# At the K87 Ridge: An Antibody Fv Meets Glutamyl-tRNA Amidotransferase

Let's begin at K87, a lysine on the target, glutamyl-tRNA amidotransferase from *Aeromonas*. In the starting model it is held from several sides: VH F52 and VH F56 rest against it, and VH D54 forms a salt bridge with it. Nearby sit the acidic E80 and E92. The light chain works further along, near R9, D13 and T16.

Everything here, structures and effects alike, is calculated from modelled interfaces; nothing has been measured at the bench.

Binder residues carry the prefix VH or VL, and residues without one belong to the target. Numbering runs straight along each chain. Each step starts from the best design so far.

Target sequence: MTELSLLARIKADLLTARKARQANVVSVLNPLVAEASAPGFNDGKRESTDAEVVKVINGFISGIDLCIEKSGGKANESQEFELSLLKQYLPELMPHEELNGIIDGIISKGGYSKISDMKSIMSDLSVHAGRFDGKAAGELVKKKLLGNK

Starting binder: VH: EVQLQESGPSLVKPSQTLSLTCSVTGDSISSRDWSWIRKFPGNKLEYMGYIFYDGFTRYHPSLKSRISITRDTSKNQHYLQLSSVTTEDTATYYCANKQYTYWGEGTLVTVSA VL: DIVLTQSPATLSVTPGDSVSLSCRASQSVSYNLHWYQQKSHESPRLLIKYATQLQSGIPSRFSGSGSGTDFTLSINSVETEDFGMYFCQQGFVLPPTFGGGTKLEIK

Folding the sequences together gives this model.
């Protein structure tokens, strides 16, 4: 028993927040635990993997970002708290040099060369979801496809 | 290997703005979340703030009114500004990643008239 | 803010001794407690993450235990390179806070 899974850490934090009556933390982590538990439960009642949990966390963050955008682009205090709490659970992104090499490998192995291949490249890259910034990866892929023309 | 180096003036007068630069080599600053920390005389460490890879910032509540953390991804640098300094801001200033696995060498800033 | 109290403030030992350093939080921090070493004129070095997770490159003589409010860093058979300051840090709630440190020194 040397390492807790990401889901187990979030569950422990939720329990701690409930005991401490930290309503703002509970309001974020309670629905997160519910959603993050589903992938593993629906697949043989196992614990969700860290990658599955990260995907759920990023979904929550994306939802908050969309709400901020629709409200004029300025986060309120509640949204800032929710974002900072969720982002604390995200792992470090892979180094840029590692991401660059993975993308190069995908392009080479798949024989990709055109902007129309972007969807396929991003799909192949998705096995590393949660370990790269999607916007930055898309820009890097685009640069590689256009710069090698 | 990721390396961080703080730079800036070692002496700042009271009421002025402290400005420091963290230069990062070995990785893009857009791949990580970053933090500024300071160590006061007497070995007290204090978190100052975070800047996330997407530019979102979060600050220590006691510093919120006078701190700014910014970045320039083209120079691979992030910056600390602390306004209205007093002698109580004298400390060694470190930059680090959010997980605190990489630290700069630290730079001593003395606030004195 | 969550206060972390480290004890003892100073621990004098002979190389080869085994030691335990204590960190106590003013309220539960779950497993979100981390340990750092800082030698003179050096930057802090992360040893243990999430109470028990030994970091890559850190000797196996270091180990961490505890959860909630009471945490321990253990060093089995102290070596001369281990002398210096040790800090704990909680990341459970913002702002993250650090303990005051324990100085490990040669007897």
């Amino acid at each position: 028993m040397t390492e807790l899974s990401l889901l187990a850490r979030i569950k422990a934090d939720l329990l701690t927040a409930r005991k401490a009556r930290q309503a703002n933390v509970v309001s974020v982590l309670n629905p997160l635990v519910a959603e993050a538990s589903a992938p593993g439960f629906n697949d043989g009642k196992r614990e969700s993997t860290d990658a599955e949990v990260v995907k759920v966390i990023n979904g929550f963050i994306s939802g908050i970002d969309l709400c901020i955008e629709k409200s004029g682009g300025k986060a309120n205090e509640s949204q800032e708290f929710e974002l900072s709490l969720l982002k604390q659970y995200l792992p470090e992104l892979m180094p840029h040099e590692e991401l660059n090499g993975i993308i190069d490998g995908i392009i080479s192995k798949g024989g990709y060369s055109k902007i129309s291949d972007m969807k396929s490249i991003m799909s192949d890259l998705s096995v590393h979801a949660g370990r790269f910034d999607g916007k930055a990866a898309g820009e890097l892929v685009k640069k590689k496809l256009l710069g090698n023309k | 290997e990721v390396q961080l180096q703080e730079s800036g003036p070692s002496l700042v007068k009271p009421s002025q703005t402290l400005s420091l630069t963290c230069s990062v080599t070995g990785d893009s600053i857009s791949s990580r979340d970053w933090s500024w920390i300071r160590k006061f005389p007497g070995n007290k460490l204090e978190y100052m703030g975070y800047i996330f890879y997407d530019g979102f910032t979060r600050y220590h509540p006691s510093l919120k009114s006078r701190i700014s953390i910014t970045r320039d991804t083209s120079k691979n640098q992030h910056y600390l500004q602390l306004s209205s300094v007093t002698t109580e801001d004298t400390a060694t200033y470190y930059c680090a990643n959010k997980q605190y696995t990489y630290w700069g060498e630290g730079t001593l800033v003395t606030v004195s008239a | 803010d969550i206060v972390l109290t480290q004890s003892p403030a100073t621990l004098s030992v002979t190389p080869g001794d085994s030691v335990s350093l204590s960190c106590r939080a003013s309220q539960s921090v779950s497993y979100n407690l981390h340990w750092y070493q800082q030698k003179s004129h050096e930057s802090p070095r992360l040893l243990i993450k999430y109470a028990t997770q030994l970091q890559s490159g850190i000797p196996s003589r270091f180990s961490g235990s505890g959860s909630g409010t009471d945490f321990t860093l253990s060093i089995n058979s102290v070596e001369t390179e281990d002398f210096g300051m040790y800090f704990c840090q909680q990341g459970f709630v913002l702002p993250p806070t650090f303990g005051g440190g324990t100085k490990l020194e040669i007897k």

## VH F56, VL F92 and the D13 helix

We start with two mutations together, VH F56S and VL F92I. The change seems to hurt, and the predicted loss is large, so the starting design stays. VH F56, in CDR-H2, covers E80, L83, S84 and K87; VL F92, in CDR-L3, sits against D13 and T16. With both altered, the model no longer settles on a reliable placement, so there are no new contacts to read. A likely reason is that both mutations give up an aromatic ring.

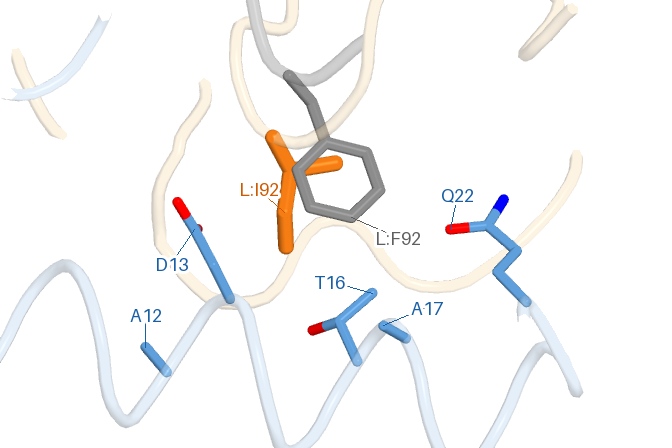
Close-up of VL F92I with target residues A12, D13, T16, A17 and Q22 in blue, the old side chain in gray and the new one in orange. Only one of the repeated predictions is pictured each time, with dashes for its possible hydrogen bonds; the description keeps to bonds found in a majority of the models.

The next step pairs VH S30D with VL S30P. If these were made, binding of this binder to the target would probably be badly compromised, and the starting design is kept. VH S30, in CDR-H1, only grazes L93, and D30 finds no lasting partner. VL S30, in CDR-L1, hydrogen-bonds to D13; P30 leans on A12 and T16 instead. VL L94 picks up Q88, while VL Y31 loses A12. The lost hydrogen bond may matter, since proline's side chain cannot form one, but the two mutations are not separated.

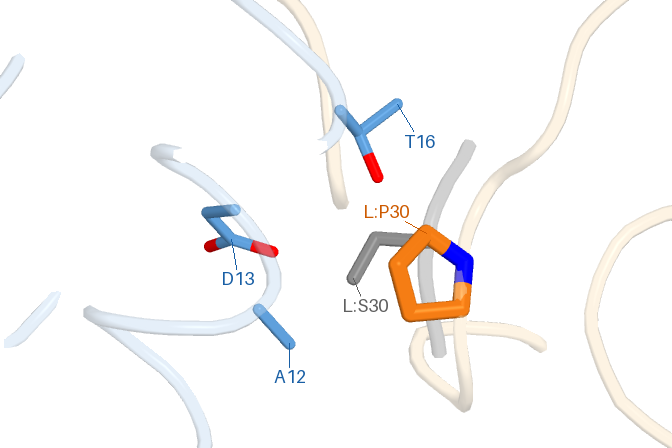
Close-up of VL S30P with target residues A12, D13 and T16.

## The rim at L93

Now VH Y53L and VH T101L. Against the target, this variant is predicted to perform about on par with the best design so far, which therefore stays in place. VH Y53, in CDR-H2, rests on L93 and D133, and L53 holds neither steadily. VH T101, in CDR-H3, has no steady target contact before or after. Meanwhile VH K98 gains a hydrogen bond to the backbone of K87, which may offset what Y53 gives up.

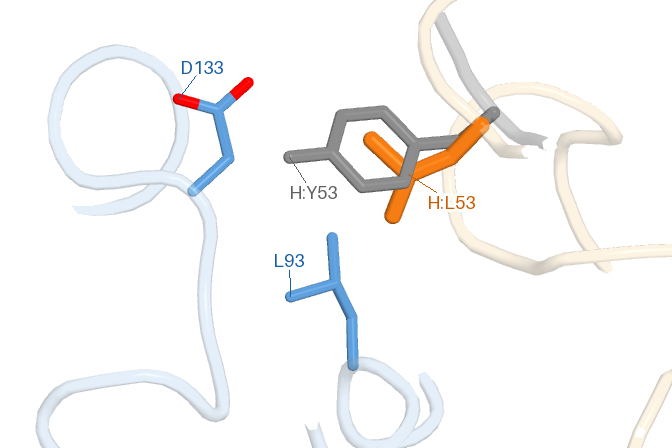
Close-up of VH Y53L with target residues L93 and D133.

Position 53 returns, this time as VH Y53K, alongside VH D27E. Together they appear to have almost no effect on predicted binding, and neither is carried forward. VH D27, in CDR-H1, touches P95 and hydrogen-bonds to the backbone of H96. E27 keeps the negative charge but loses both contacts, and K53 holds nothing steadily either. On paper that is a real loss, and the contacts don't explain why the prediction barely moves.

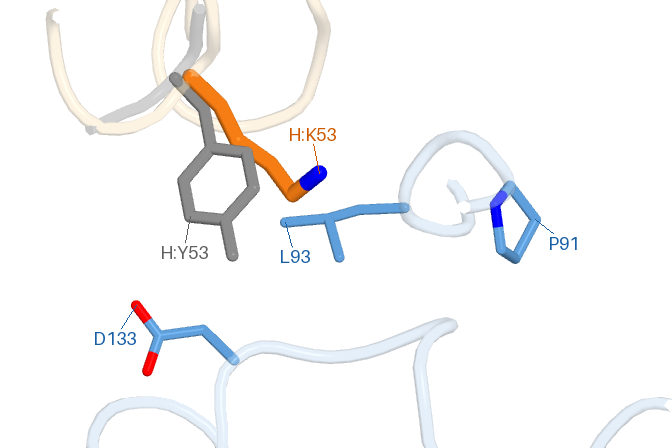
Close-up of VH Y53K with target residues P91, L93 and D133.

## The E80 to K87 patch

Back to VH F56, now as VH F56G together with VL Y50R. The pair seems to hurt, by a clear margin in the prediction, and the best design so far is unchanged. G56 only grazes E80. VL Y50, in CDR-L2, hydrogen-bonds to R9 and rests against it; R50 still touches R9 but sets positive charge beside positive charge. The whole binder shifts. VH V2 reaches P95 and VH R32 bonds to the backbone of L93, but VH F52 leaves K87, VH Y53 leaves L93, and VH D54 trades its salt bridge with K87 for an unfavorable place near E80. Removing the bulk at 56 may loosen this patch, though the arginine could share the blame.

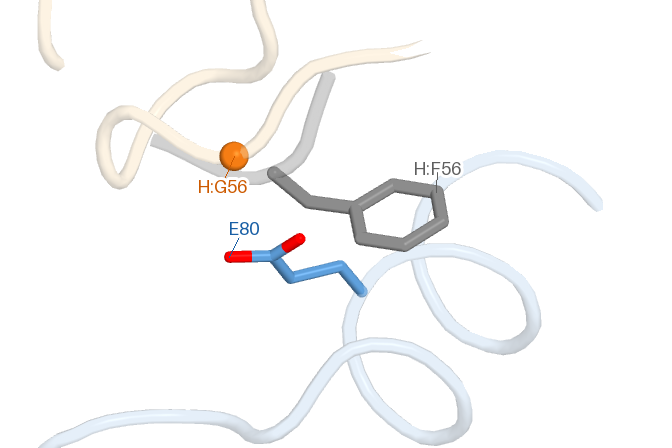
Close-up of VH F56G, with the old binder laid onto the new pose, and target residue E80.

VH F56S comes round again, this time with VL L94H. If both were made, predicted binding would probably be compromised, again plainly, and the design we hold stays the same. S56 touches E80 only lightly. VL L94, in CDR-L3, just grazes S84 and Q88, and H94 has no steady contact at all. VH V2 gains P95 and VH R32 gains the L93 backbone, while VH Y53 loses L93. Serine is probably too small to cover what phenylalanine covers.

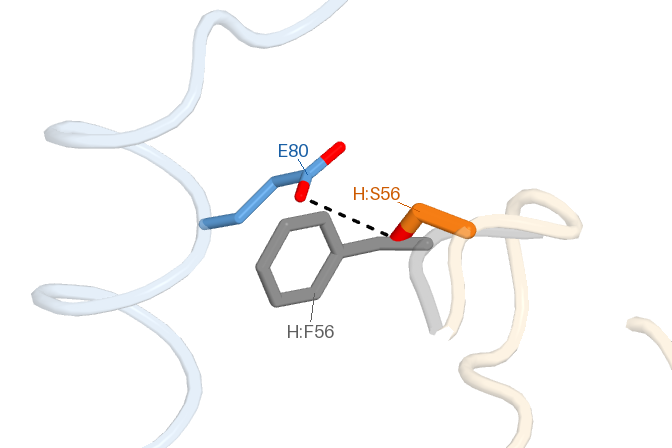
Close-up of VH F56S, with the old binder laid onto the new pose, and target residue E80.

Threonine is next: VH F56T, with VH S30I. Against the target, this variant is predicted to perform far worse than the best design so far, which we keep. VH S30 begins with only a light touch on L93, while VH F56 begins with its full set of four neighbors. The model finds no trustworthy placement for the new pair, so their contacts can't be read. Threonine, like serine, is small and lacks a ring, which may be part of the trouble.

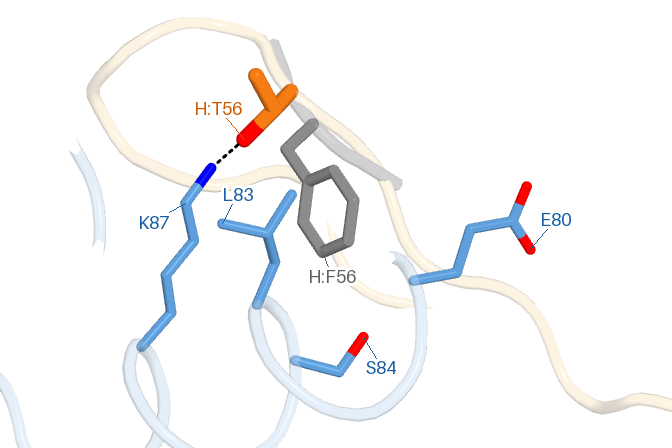
Close-up of VH F56T with target residues E80, L83, S84 and K87.

## CDR-L3 over D13 and T16, CDR-H1 by E92

Here the mutations are VH D27H and VL F92V. They appear to impair predicted binding severely, and nothing is carried forward. VH D27 starts with its contacts to P95 and the H96 backbone, VL F92 with D13 and T16. Again the model cannot place the variant dependably. Valine is smaller than phenylalanine and has no ring, a plausible weakness at 92, but histidine at 27 may contribute too.

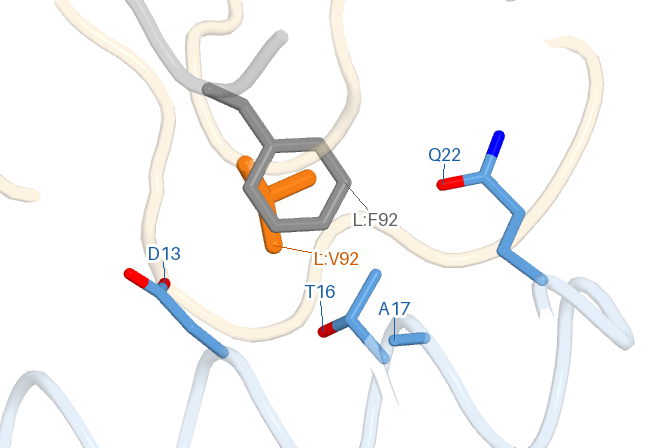
Close-up of VL F92V with target residues D13, T16, A17 and Q22.

Next come VH R32F and VL S30F. The change seems to hurt, and by a large predicted margin, so the starting design still stands. VH R32, in CDR-H1, makes a salt bridge with E92, and VL S30 hydrogen-bonds to D13. No dependable arrangement emerges afterwards. Phenylalanine can form neither a salt bridge nor a side-chain hydrogen bond, which probably costs something at both sites.

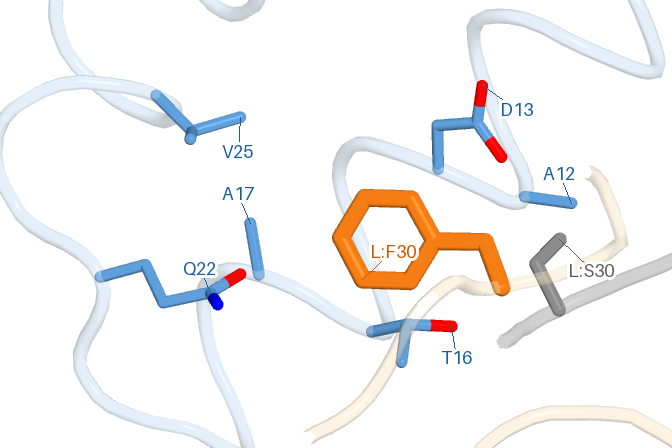
Close-up of VL S30F with target residues A12, D13, T16, A17, Q22 and V25.

## The L93 to H96 loop and the helix end at Q88

One position along, we take VH S31R, with VL V93L. If these were made, binding of this binder to the target would probably be improved, and the pair becomes the new best design so far. VH S31 only brushes L93, M94, P95 and H96; R31 hydrogen-bonds to the backbone of M94. VL V93 grazes Q22, and L93 settles against it. VH R32 also gains the backbone of L93 and VH K98 that of K87, while VH Y53 loses L93. The longer, polar arginine probably helps by reaching the loop's backbone, though the leucine may share the credit.

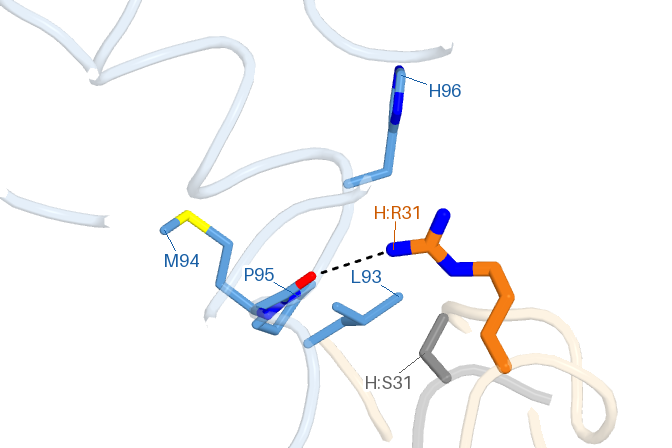
Close-up of VH S31R with target residues L93, M94, P95 and H96.

On that design we place VH Q99N and VL L94Q. Against the target, the variant is predicted to perform better than the best design so far, and it takes over that role. The mutated residues themselves show little: VH Q99, in CDR-H3, rests on E92, whereas N99 only grazes it, and VL Q94 makes light touches to F81, S84 and L85. The gains lie elsewhere, with VH R58 forming a salt bridge to E77 and VH K98 resting on Q88. Those may account for the improvement, but the contacts don't say which mutation brings them.

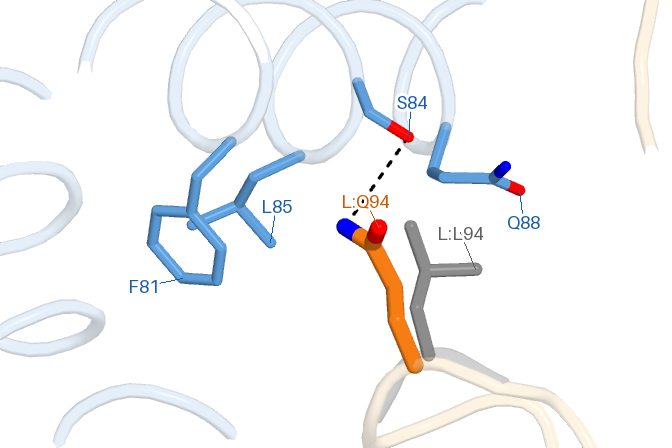
Close-up of VL L94Q with target residues F81, S84, L85 and Q88.

## The two aromatic anchors together

VH F56Q now joins VL F92I. The pair appears to impair predicted binding badly, so the previous design is retained. Q56 does find partners: it rests on K74 and E80 and hydrogen-bonds to the backbone of A75. I92 keeps D13 but loses T16 and A17. The binder shifts, too. VH F52 trades K87 for E80 and S84, VH Y53 reaches L83, and VH Y50 drops Q88, although VH D54 escapes an unfavorable neighbor in D65. Glutamine's new polar contacts probably don't replace the ring's broad cover, but isoleucine changes at the same time.

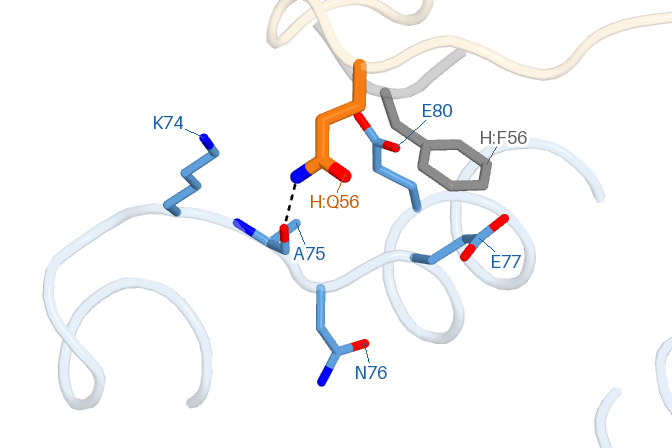
Close-up of VH F56Q, with the old binder laid onto the new pose, and target residues K74, A75, N76, E77 and E80.

The next step combines VH Y53K with VL F92Y. The change seems to help, plainly in the prediction, and the pair is carried forward. VH Y53 now only skims K87, and K53 holds nothing steadily. VL Y92 keeps D13 and T16, adds Q22, and hydrogen-bonds to Q22 and to the backbone of A17. VL Q27 also bonds to Q22, and VH R31 rests on L93. Against that, VL L93 leaves Q22, and VH D33 comes near the like-charged E92. Tyrosine keeps the ring and adds a hydroxyl, a likely source of the gain, though no variant tests it alone.

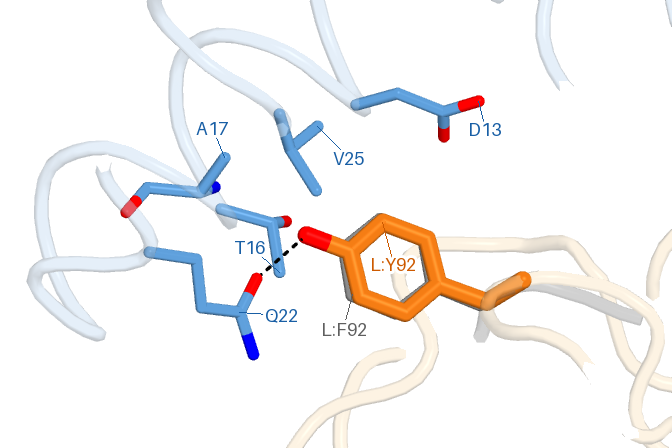
Close-up of VL F92Y with target residues D13, T16, A17, Q22 and V25.

## The light chain's edge at L4 and T2

Here we change VL Y31N and VL T52N. If both were made, predicted binding would probably be left about untouched, and they are not kept. VL Y31, in CDR-L1, rests on L4 and A12, and N31 only grazes L4. VL T52, in CDR-L2, has a faint touch on T2 that N52 loses. This edge may contribute little, since a smaller polar residue at 31 costs almost nothing in the prediction.

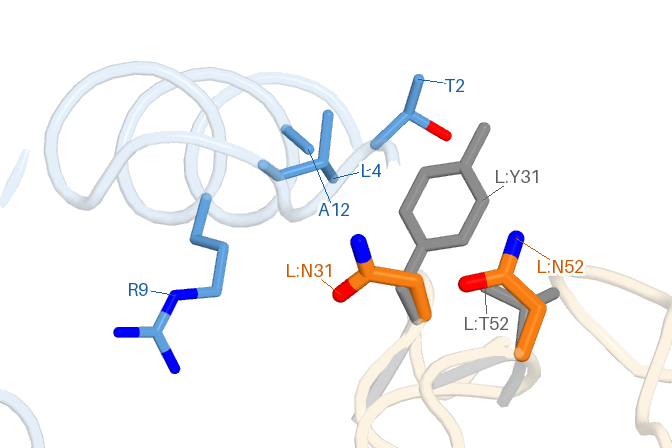
Close-up of VL Y31N and VL T52N with target residues T2, L4, R9 and A12.

## The design we end with

The overall best is the design carrying VH S31R, Y53K and Q99N with VL F92Y, V93L and L94Q. It is predicted to be far better than the start.

Final binder: VH: EVQLQESGPSLVKPSQTLSLTCSVTGDSISRRDWSWIRKFPGNKLEYMGYIFKDGFTRYHPSLKSRISITRDTSKNQHYLQLSSVTTEDTATYYCANKNYTYWGEGTLVTVSA VL: DIVLTQSPATLSVTPGDSVSLSCRASQSVSYNLHWYQQKSHESPRLLIKYATQLQSGIPSRFSGSGSGTDFTLSINSVETEDFGMYFCQQGYLQPPTFGGGTKLEIK

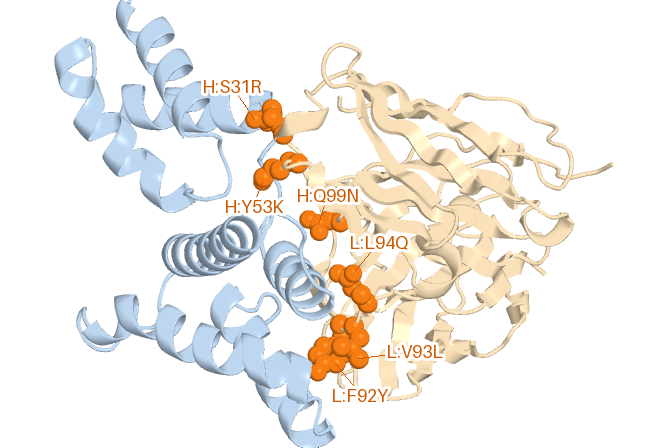
The whole final complex, with the target in pale blue, the binder in pale orange, and the side chains that differ from the start as orange spheres.

## What this target wants from a binder

The predictions favor a large aromatic at VH 56, over E80, L83, S84 and K87. Serine, glycine, threonine and glutamine all appear in weaker variants, though always with a partner mutation. At VL 92 they favor a ring again, preferably one that can also hydrogen-bond near Q22 and A17; isoleucine and valine appear only in losing pairs.

Charge should be matched. Keep VH R32 facing E92, VH D54 facing K87, and VH R58 near E80. Avoid adding positive charge beside R9, where VL Y50 already fits, though arginine there was tried only alongside the loss of VH F56. At VL 30, a small hydrogen-bonding residue suits D13 better than proline or phenylalanine, again with partners clouding the verdict.

Arginine at VH 31 looks useful for reaching the loop backbone at M94. VH 53 is forgiving, as leucine and lysine both pass without evident cost, and VL 31 and 52 also look tolerant. The predictions favor spending new mutations at such lightly engaged positions and leaving the two aromatic anchors their rings.